# Fitting an antibody to the charged helices of a MarR regulator

A surface crowded with both acids and bases is an awkward thing to bind, because a charge that pairs with one side chain may repel its neighbor. That is the problem at this site on a MarR family winged helix-turn-helix transcriptional regulator from an unclassified Demequina. Everything said here about structures and binding comes from computation, with nothing measured.

The target: MTGTDVPDEIRESLETVDGAVMSLRRFASSARPDQTAGGDRLEMSTVLVVDAVSRHGGRATVGAVATELHVVSTTATRLVDRAETAGMVTREASPDDGRRVEVLLTRRGRELDAQALDFRVERLSTLLADWDPARIARFAADLAQFAEAAEAQQRERGTR

The starting antibody Fv: VH: EVQLVESGAEVKKPGSSVKVSCKASGGIFSHSYITWVRQAPGQGLEWVGGFLPRYDIKNYAQKFQGRVTITADESTSTAYMELTSLTSEDTAVYYCARRIIRHYGALDPWGQGTLVTVSS VL: DIQLTQSPSSLSASVGDRVTITCQASQDGNGWINWYQQKPGKAPNLLIYDDSRLRTGVPSRFRGSGSGTDFTFTISSLQPEDIATYYCQQDDYGRLTFGQGTRLEIK

This is the structural model for those sequences.
Amino acid sequence: MTGTDVPDEIRESLETVDGAVMSLRRFASSARPDQTAGGDRLEMSTVLVVDAVSRHGGRATVGAVATELHVVSTTATRLVDRAETAGMVTREASPDDGRRVEVLLTRRGRELDAQALDFRVERLSTLLADWDPARIARFAADLAQFAEAAEAQQRERGTR
Amino acid sequence: EVQLVESGAEVKKPGSSVKVSCKASGGIFSHSYITWVRQAPGQGLEWVGGFLPRYDIKNYAQKFQGRVTITADESTSTAYMELTSLTSEDTAVYYCARRIIRHYGALDPWGQGTLVTVSS
Amino acid sequence: DIQLTQSPSSLSASVGDRVTITCQASQDGNGWINWYQQKPGKAPNLLIYDDSRLRTGVPSRFRGSGSGTDFTFTISSLQPEDIATYYCQQDDYGRLTFGQGTRLEIK
Repeated sequence: MTGTDVPDEIRESLETVDGAVMSLRRFASSARPDQTAGGDRLEMSTVLVVDAVSRHGGRATVGAVATELHVVSTTATRLVDRAETAGMVTREASPDDGRRVEVLLTRRGRELDAQALDFRVERLSTLLADWDPARIARFAADLAQFAEAAEAQQRERGTR
Repeated sequence: EVQLVESGAEVKKPGSSVKVSCKASGGIFSHSYITWVRQAPGQGLEWVGGFLPRYDIKNYAQKFQGRVTITADESTSTAYMELTSLTSEDTAVYYCARRIIRHYGALDPWGQGTLVTVSS
Repeated sequence: DIQLTQSPSSLSASVGDRVTITCQASQDGNGWINWYQQKPGKAPNLLIYDDSRLRTGVPSRFRGSGSGTDFTFTISSLQPEDIATYYCQQDDYGRLTFGQGTRLEIK
């Protein structure tokens, strides 16, 4: 809905949503890096590959990883190679189509994903510490519906 | 809290098909990886397949390839499992369950089960 | 591909006993083991996931452990309500495999 027909009574609320989304872009993308000497960018990319594969139920094509990370196929291949070298994913021919290669989470990859999620959930708990559980539940439901609507719209544009 | 409610028991003749439904509530349906597990009388649990609507991911056990179709209707938050060419060996309770994506294959919660009896 | 073999297939024990059920994978499936309880006439219920993590609300007398191909489920002090069949289960890269089950009865 982008026309001149936005009702006045909800316009201020929609502008508030827009401002909040812009403020949250930095927060939503962050993940705590594991301790390493130097803590470089390579380990962050591995966390992102693991997250992408996890969102696909633990199995994803390199193309699906590329789509999730908004990178070209050759970049996704390199990032998956790094994650595989780190022991977080492995490759296997698809049991349904032997010509399709899928990226699979290893046990260590699943553990990394779980630790990263625990960290983010703990951080959210701190941010919402003053909210009662019913308010948190309503917020979570509304936010999830909004995110799904945004993702559905993005997929539709991508096919045009 | 996600809840799963299945359709009622069915009696079918050999060679026919059955379609069992599983209505989900309490979550975002497109993010629910609904999985089907069956249990023949006096027997153990056997995975049939599953469907995750968000990414259009379908996965069927090899034993059921070609006879099973798992679908979903997002407007009604309902998953379906259709099994064709039924024989008496398909007599079982058919459960739907949610596969927990973050815990890779853990199933929680479960539906109450749908008894499908195949007899002449 | 992976087969899960539970031992024993059935077990009788007294209230208060320590009960141990094992689950052995035919090969290392690289996945976690989950454990379910199924009481007569009811759907299975998840007790333990990711080898050893207790589902919220499950009594602490239930424990899971193990790695590789050898996994163990323990009830530290058997209660009358624990009469059930217990199943282990593993995700083999998207394919779910169940053990054959262990029927637990009270003496």

Antibody residues are marked HC (heavy chain) or LC (light chain), and unmarked residues belong to the target. Numbering is sequential along each chain. Each round applies a few swaps together to the running best.

## Round 1: HC S30Y and LC W32F

HC S30, in CDR-H1, only grazes E148. LC W32, in CDR-L1, rests against R110 and E111. Should both swaps be made, recognition of the target is predicted to improve, and this variant becomes the running best.

HC Y30 lies along E148 and R155 and hydrogen bonds to the latter, while LC F32 settles against R107 and R110. Long charged side chains have greasy stems that suit aromatic rings, which may explain the gain, though either swap could be responsible.

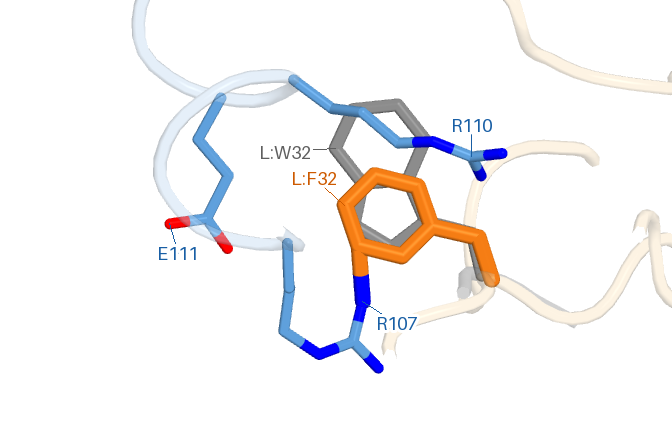
LC W32F beside R107, R110 and E111, with the old side chain gray, the new one orange and target residues blue. Dashes in these pictures mark polar contacts in a single prediction; only those that persist from model to model count as bonds in the text.

## Round 2: HC L52I and HC R99Y

HC L52, in CDR-H2, brushes R55, and HC R99, in CDR-H3, brushes G57. If these swaps are introduced, the predicted verdict for binding is severe impairment.

The variant has no reliable modelled pose, so contacts cannot explain the result. These residues may help shape their loops.

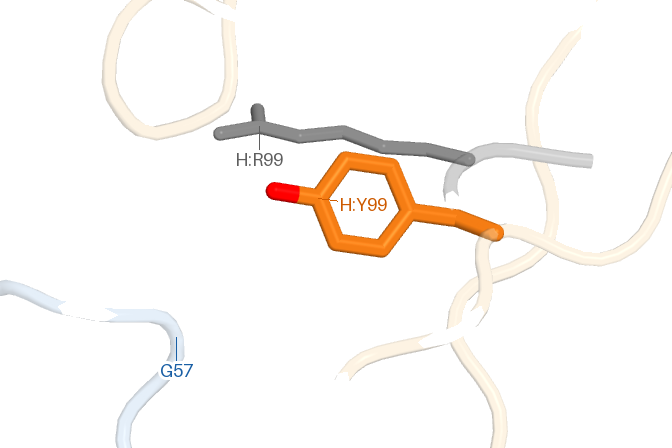
HC R99Y near G57.

## Round 3: HC Y30L and LC R53Y

HC Y30 holds E148 and R155, while LC R53, in CDR-L2, skims A114 and D118. The double variant is expected to lose affinity.

HC L30 keeps E148 but gives up R155, and LC Y53 finds no lasting partner. Leucine's shorter reach and lack of a hydroxyl may matter, as may removing a positive charge near D118.

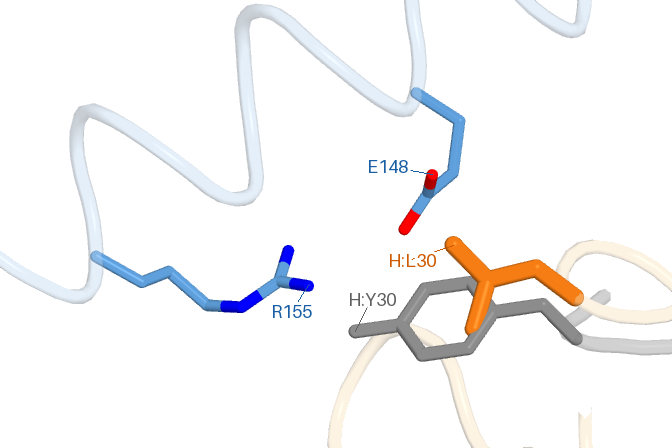
HC Y30L with E148 and R155.

## Round 4: HC I28T, HC Y55F and LC F32W

HC I28 sits on A144. HC Y55 leans on R55 and H56 and hydrogen bonds to E68, and LC F32 covers R107 and R110. Should all three change, predicted recognition deteriorates.

HC T28 shifts to E148. HC F55 keeps only H56, having no hydroxyl to offer E68. LC W32 lies on R110, E111 and A114 but leaves R107. The lost hydrogen bond is one plausible cost among several.

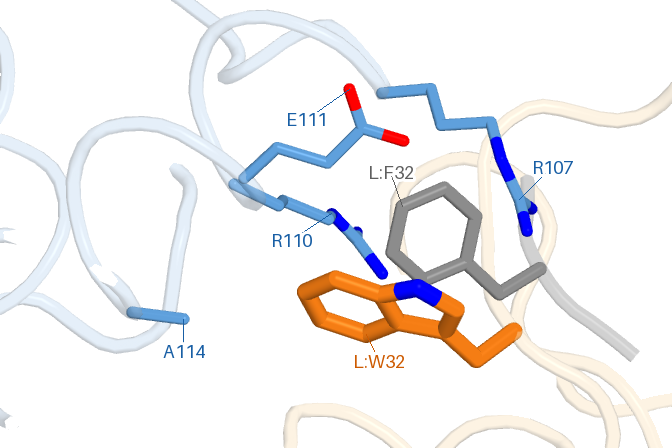
LC F32W with R107, R110, E111 and A114.

## Round 5: HC Y30D, HC Y104R and LC Y93G

HC Y30 engages E148 and R155. HC Y104, in CDR-H3, hydrogen bonds to S54 and touches L105 and R110. LC Y93, in CDR-L3, lies over R59, L104 and L105 and bonds to the L105 backbone. If all three tyrosines go, the computed verdict is heavy impairment.

No dependable pose emerges. In the earlier geometry, the swaps would put an acid by E148 and a base by R110 and strip a ring from the strands, any of which could hurt.

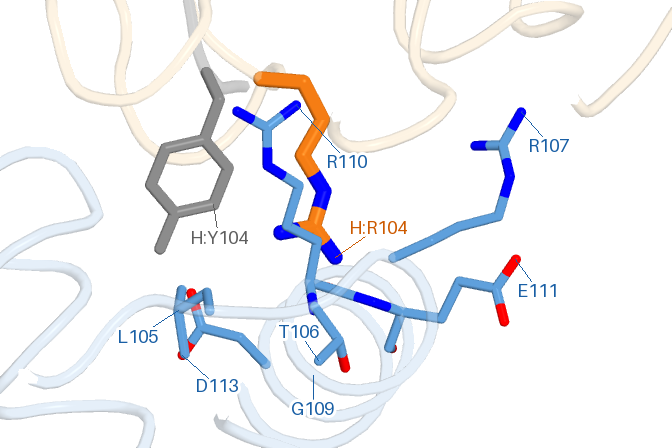
HC Y104R laid onto the earlier design's pose, near L105, R107, R110 and D113.

## Round 6: HC Y104A and LC G94N

HC Y104 still spans S54, L105 and R110, while LC G94 has no steady partner. This variant is predicted to gain affinity, and it becomes the running best.

HC A104 just reaches R110, and LC N94 grazes R59 and P95. The antibody shifts, and HC Y30 trades its hydrogen bond to R155 for one to E151, also meeting A144 and A147. The new side chains touch too little to explain the gain. Perhaps removing a bulky ring lets the whole interface seat better.

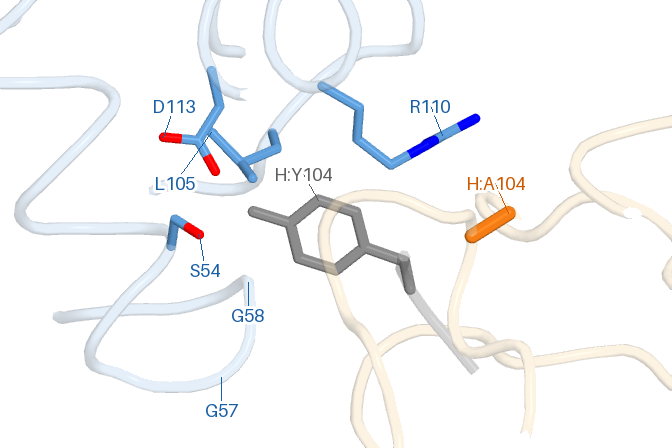
HC Y104A with S54, L105, R110 and D113.

## Round 7: HC I28L, HC R102H and LC G31T

HC I28 and LC G31 now lack steady contacts. HC R102 forms a salt bridge with D113 and touches A114 and L117. Should these swaps be made, modelled recognition improves, giving a new running best.

The pose moves again. HC L28 rests on A144 and E148, and the backbones of HC F29 and HC Y30 bond to E148. HC H102 fits against R55, D113 and L117, hydrogen bonding to D113. LC T31 bonds to R110 and, through its backbone, to R107. All three may contribute. Histidine, being mostly neutral, can plausibly serve the acid without repelling R55.

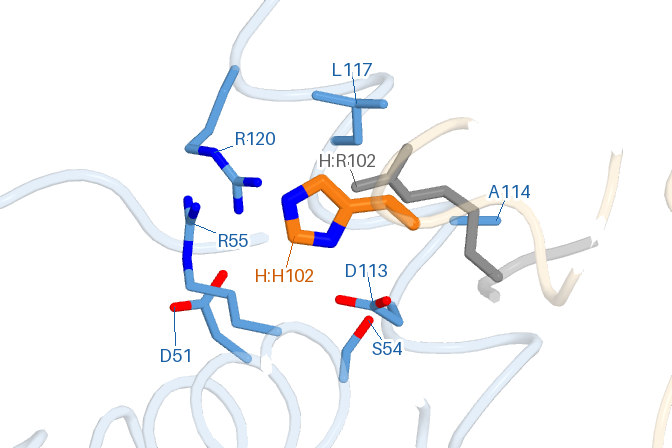
HC R102H among D51, R55, D113, L117 and R120.

## Round 8: HC Y30K and HC R99G

HC Y30 lies against R155, its backbone bonded to E148. HC R99 lightly touches H56 and G57. If the pair is introduced, the predicted verdict is impairment.

HC K30 puts a positive charge beside R155, and HC G99 makes no stable contact. Elsewhere, hydrogen bonds from LC T31 to R110 and from LC N94 to the H56 backbone disappear. Charge repulsion and a floppier CDR-H3 are both possible causes.

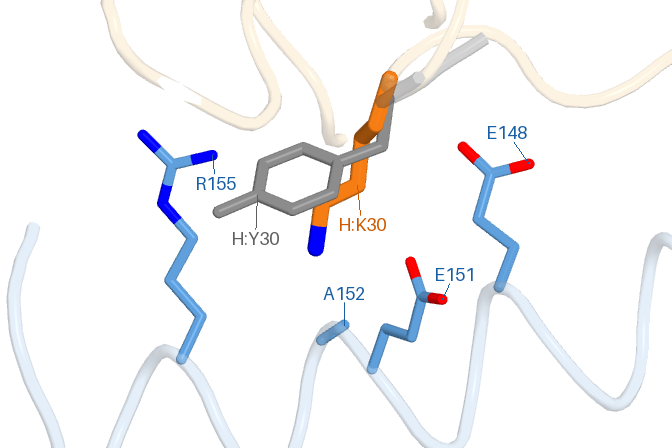
HC Y30K near E148, E151 and R155.

## Round 9: HC Y55W, LC R53K and LC Y93F

HC Y55 touches R55 and H56 and bonds to E68. LC R53 now forms a salt bridge with D118. LC Y93 covers G58, R59 and L104 and bonds to the L105 backbone. The triple variant is expected to lose much of its affinity.

HC W55 bonds to H56 instead of E68, LC K53 no longer pairs with D118, and LC F93 stays on R59 and L104 without the L105 bond. Each swap looks conservative, yet each removes a specific polar link, and the losses probably add up.

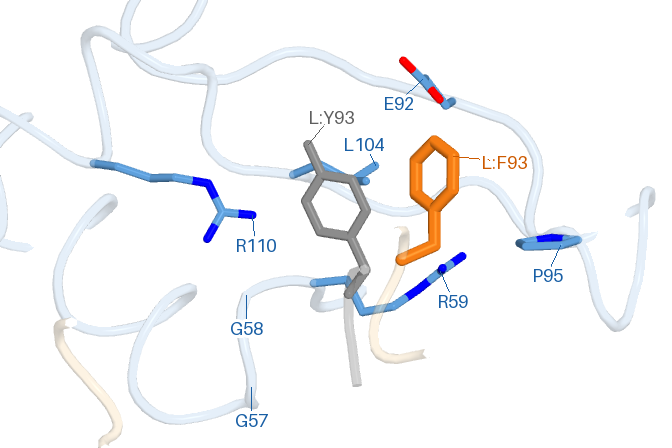
LC Y93F with G58, R59 and L104.

## Round 10: HC Y30F, HC A104V and LC Y93P

HC Y30 meets E148 and R155, HC A104 touches R110, and LC Y93 stretches from G58 to L105. Should these swaps be made, predicted recognition deteriorates sharply.

HC F30 and HC V104 preserve their predecessors' contacts. LC P93 keeps only G58, and neighboring LC N94 lets go of H56 and G57. That makes proline the likeliest culprit, since it removes the ring and constrains the loop.

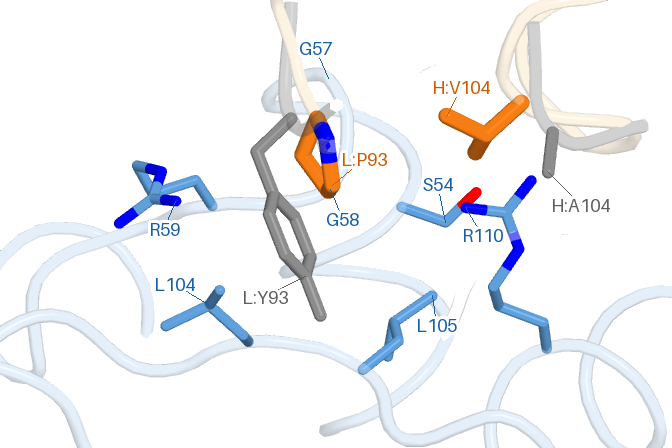
LC Y93P and HC A104V with G58, R59, L104, L105 and R110.

## Round 11: HC Y30R and LC D50G

HC Y30 flanks R155 and bonds through its backbone to E148, while LC D50, in CDR-L2, just brushes A114. If both are replaced, the modelled verdict is marked impairment.

HC R30 gains a salt bridge to E151 but crowds the like-charged R155. LC G50 has no steady partner, and CDR-L1 loses some of its hold on R110. The new salt bridge apparently cannot offset these changes.

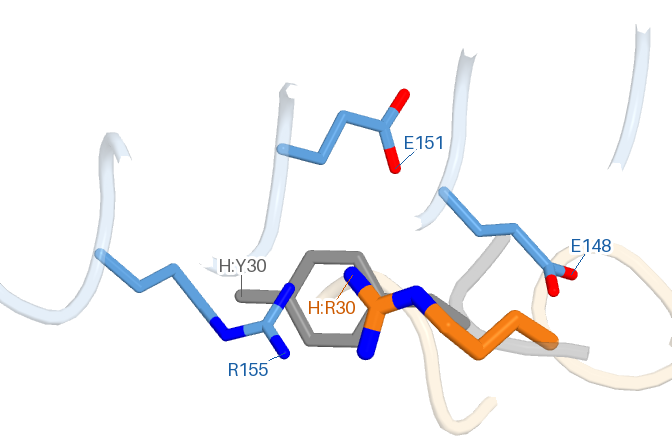
HC Y30R with E148, E151 and R155.

## Round 12: HC L28I and LC F32W

HC L28 bridges A144 and E148, and LC F32 nestles against R107, R110 and E111. The variant restoring both starting residues is predicted to lose substantial affinity.

HC I28 keeps only A144, and LC W32 again trades R107 for A114. These modest changes only partly explain so large a drop, but they suggest that exact shape matters at one or both positions.

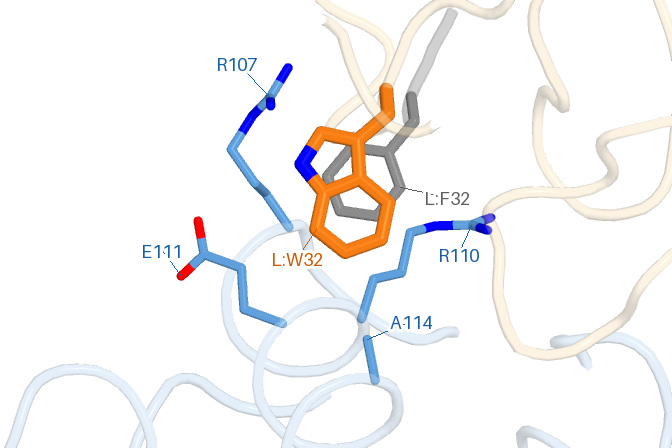
LC F32W beside R107, R110, E111 and A114.

## Round 13: HC L28T, HC Y30R and LC T31A

HC L28 and HC Y30 together cover A144, E148 and R155, while LC T31 bonds to R107 and R110. Should all three change, computed recognition deteriorates greatly.

HC T28 loses A144, HC R30 brings its charge up to R155, and the HC F29 backbone releases E148. LC A31 barely reaches either arginine. Both chains seem to lose part of their grip.

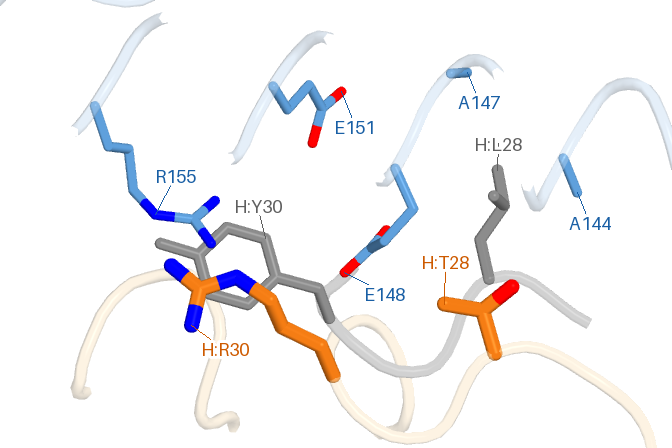
HC Y30R and HC L28T with A144, E148, E151 and R155.

## Round 14: HC R99G, HC H102R and LC F32W

HC R99 skims H56 and G57. HC H102 sits among R55, D113 and L117, and LC F32 among R107, R110 and E111. If these swaps are introduced, the expected verdict is impairment.

HC R102 forms salt bridges with D51 and D113 but lies close to R55 and R120, so repulsion may cancel the attraction. HC G99 has no lasting contact and LC W32 leaves R107 and E111, so the blame may be shared.

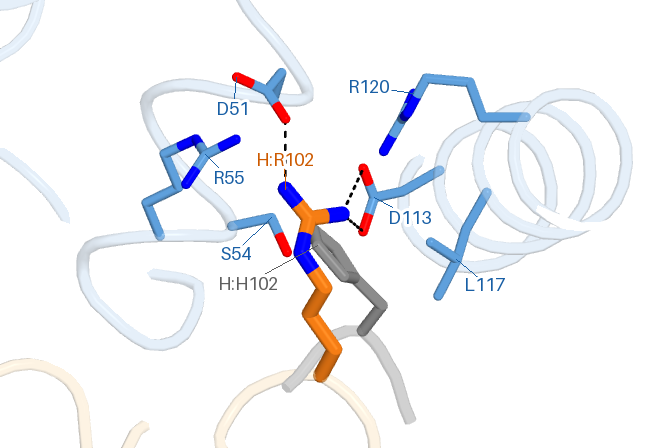
HC H102R with D51, R55, D113, L117 and R120.

## Round 15: LC N30F, LC F32L and LC Y93R

LC N30 touches T106 and bonds through its backbone to R110. LC F32 lies on R107, R110 and E111, and LC Y93 on G58, R59 and L104, bonded to L105. This variant is predicted to lose a great deal of affinity.

LC F30 keeps T106 and makes a backbone bond with R107, while LC L32 loses R110. LC R93 pairs with E92 and retains L104 but abandons G58, R59 and L105, and LC N94 comes away too. A salt bridge seems poor compensation for the lost aromatic contacts.

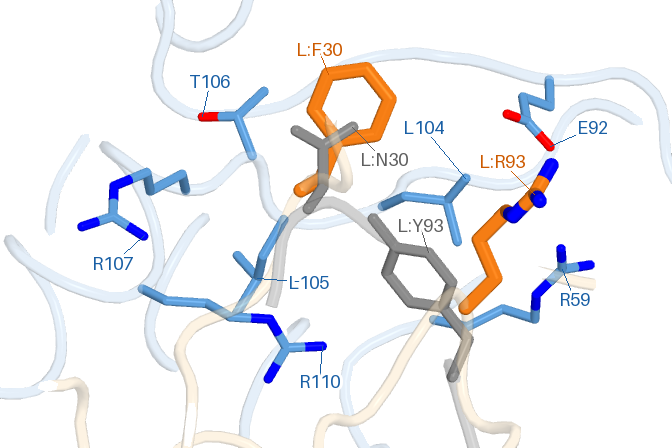
LC Y93R and LC N30F with R59, E92, L104, T106, R107 and R110.

## What this target wants

The overall best is the round 7 design, which carries HC I28L, HC S30Y, HC R102H, HC Y104A, LC G31T, LC W32F and LC G94N. It is predicted to bind far better than the start, with a confidently modelled interface.

Its sequence: VH: EVQLVESGAEVKKPGSSVKVSCKASGGLFYHSYITWVRQAPGQGLEWVGGFLPRYDIKNYAQKFQGRVTITADESTSTAYMELTSLTSEDTAVYYCARRIIHHAGALDPWGQGTLVTVSS VL: DIQLTQSPSSLSASVGDRVTITCQASQDGNTFINWYQQKPGKAPNLLIYDDSRLRTGVPSRFRGSGSGTDFTFTISSLQPEDIATYYCQQDDYNRLTFGQGTRLEIK

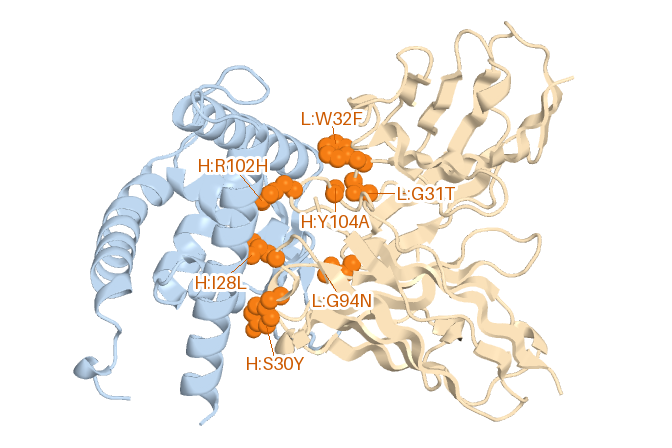
The final complex, with the target pale blue, the binder pale orange and side chains that differ from the start as orange spheres.

No swap was tested alone, so these preferences are inferences. Along the helix bearing A144, E148 and R155, the predictions favor leucine at HC 28 and an uncharged aromatic, here tyrosine, at HC 30. Between R55 and D113 they favor histidine at HC 102, with a small residue at HC 104. Around R107 and R110 they favor a small hydrogen-bonding threonine at LC 31 and phenylalanine over tryptophan at LC 32.

They also favor keeping tyrosines at HC 55 and LC 93, where the ring packs and the hydroxyl can reach E68 or the L105 backbone. LC N94 adds a bond to the H56 backbone, and arginines at HC 54 and LC 53 pair with E68 and D118.

The things to avoid are a charge at HC 30, salt bridges that come with a like-charged neighbor, and casual replacement of lightly touching residues such as HC R99. On this mixed surface, the predictions mostly favor well-fitted neutral side chains that can pack and hydrogen bond.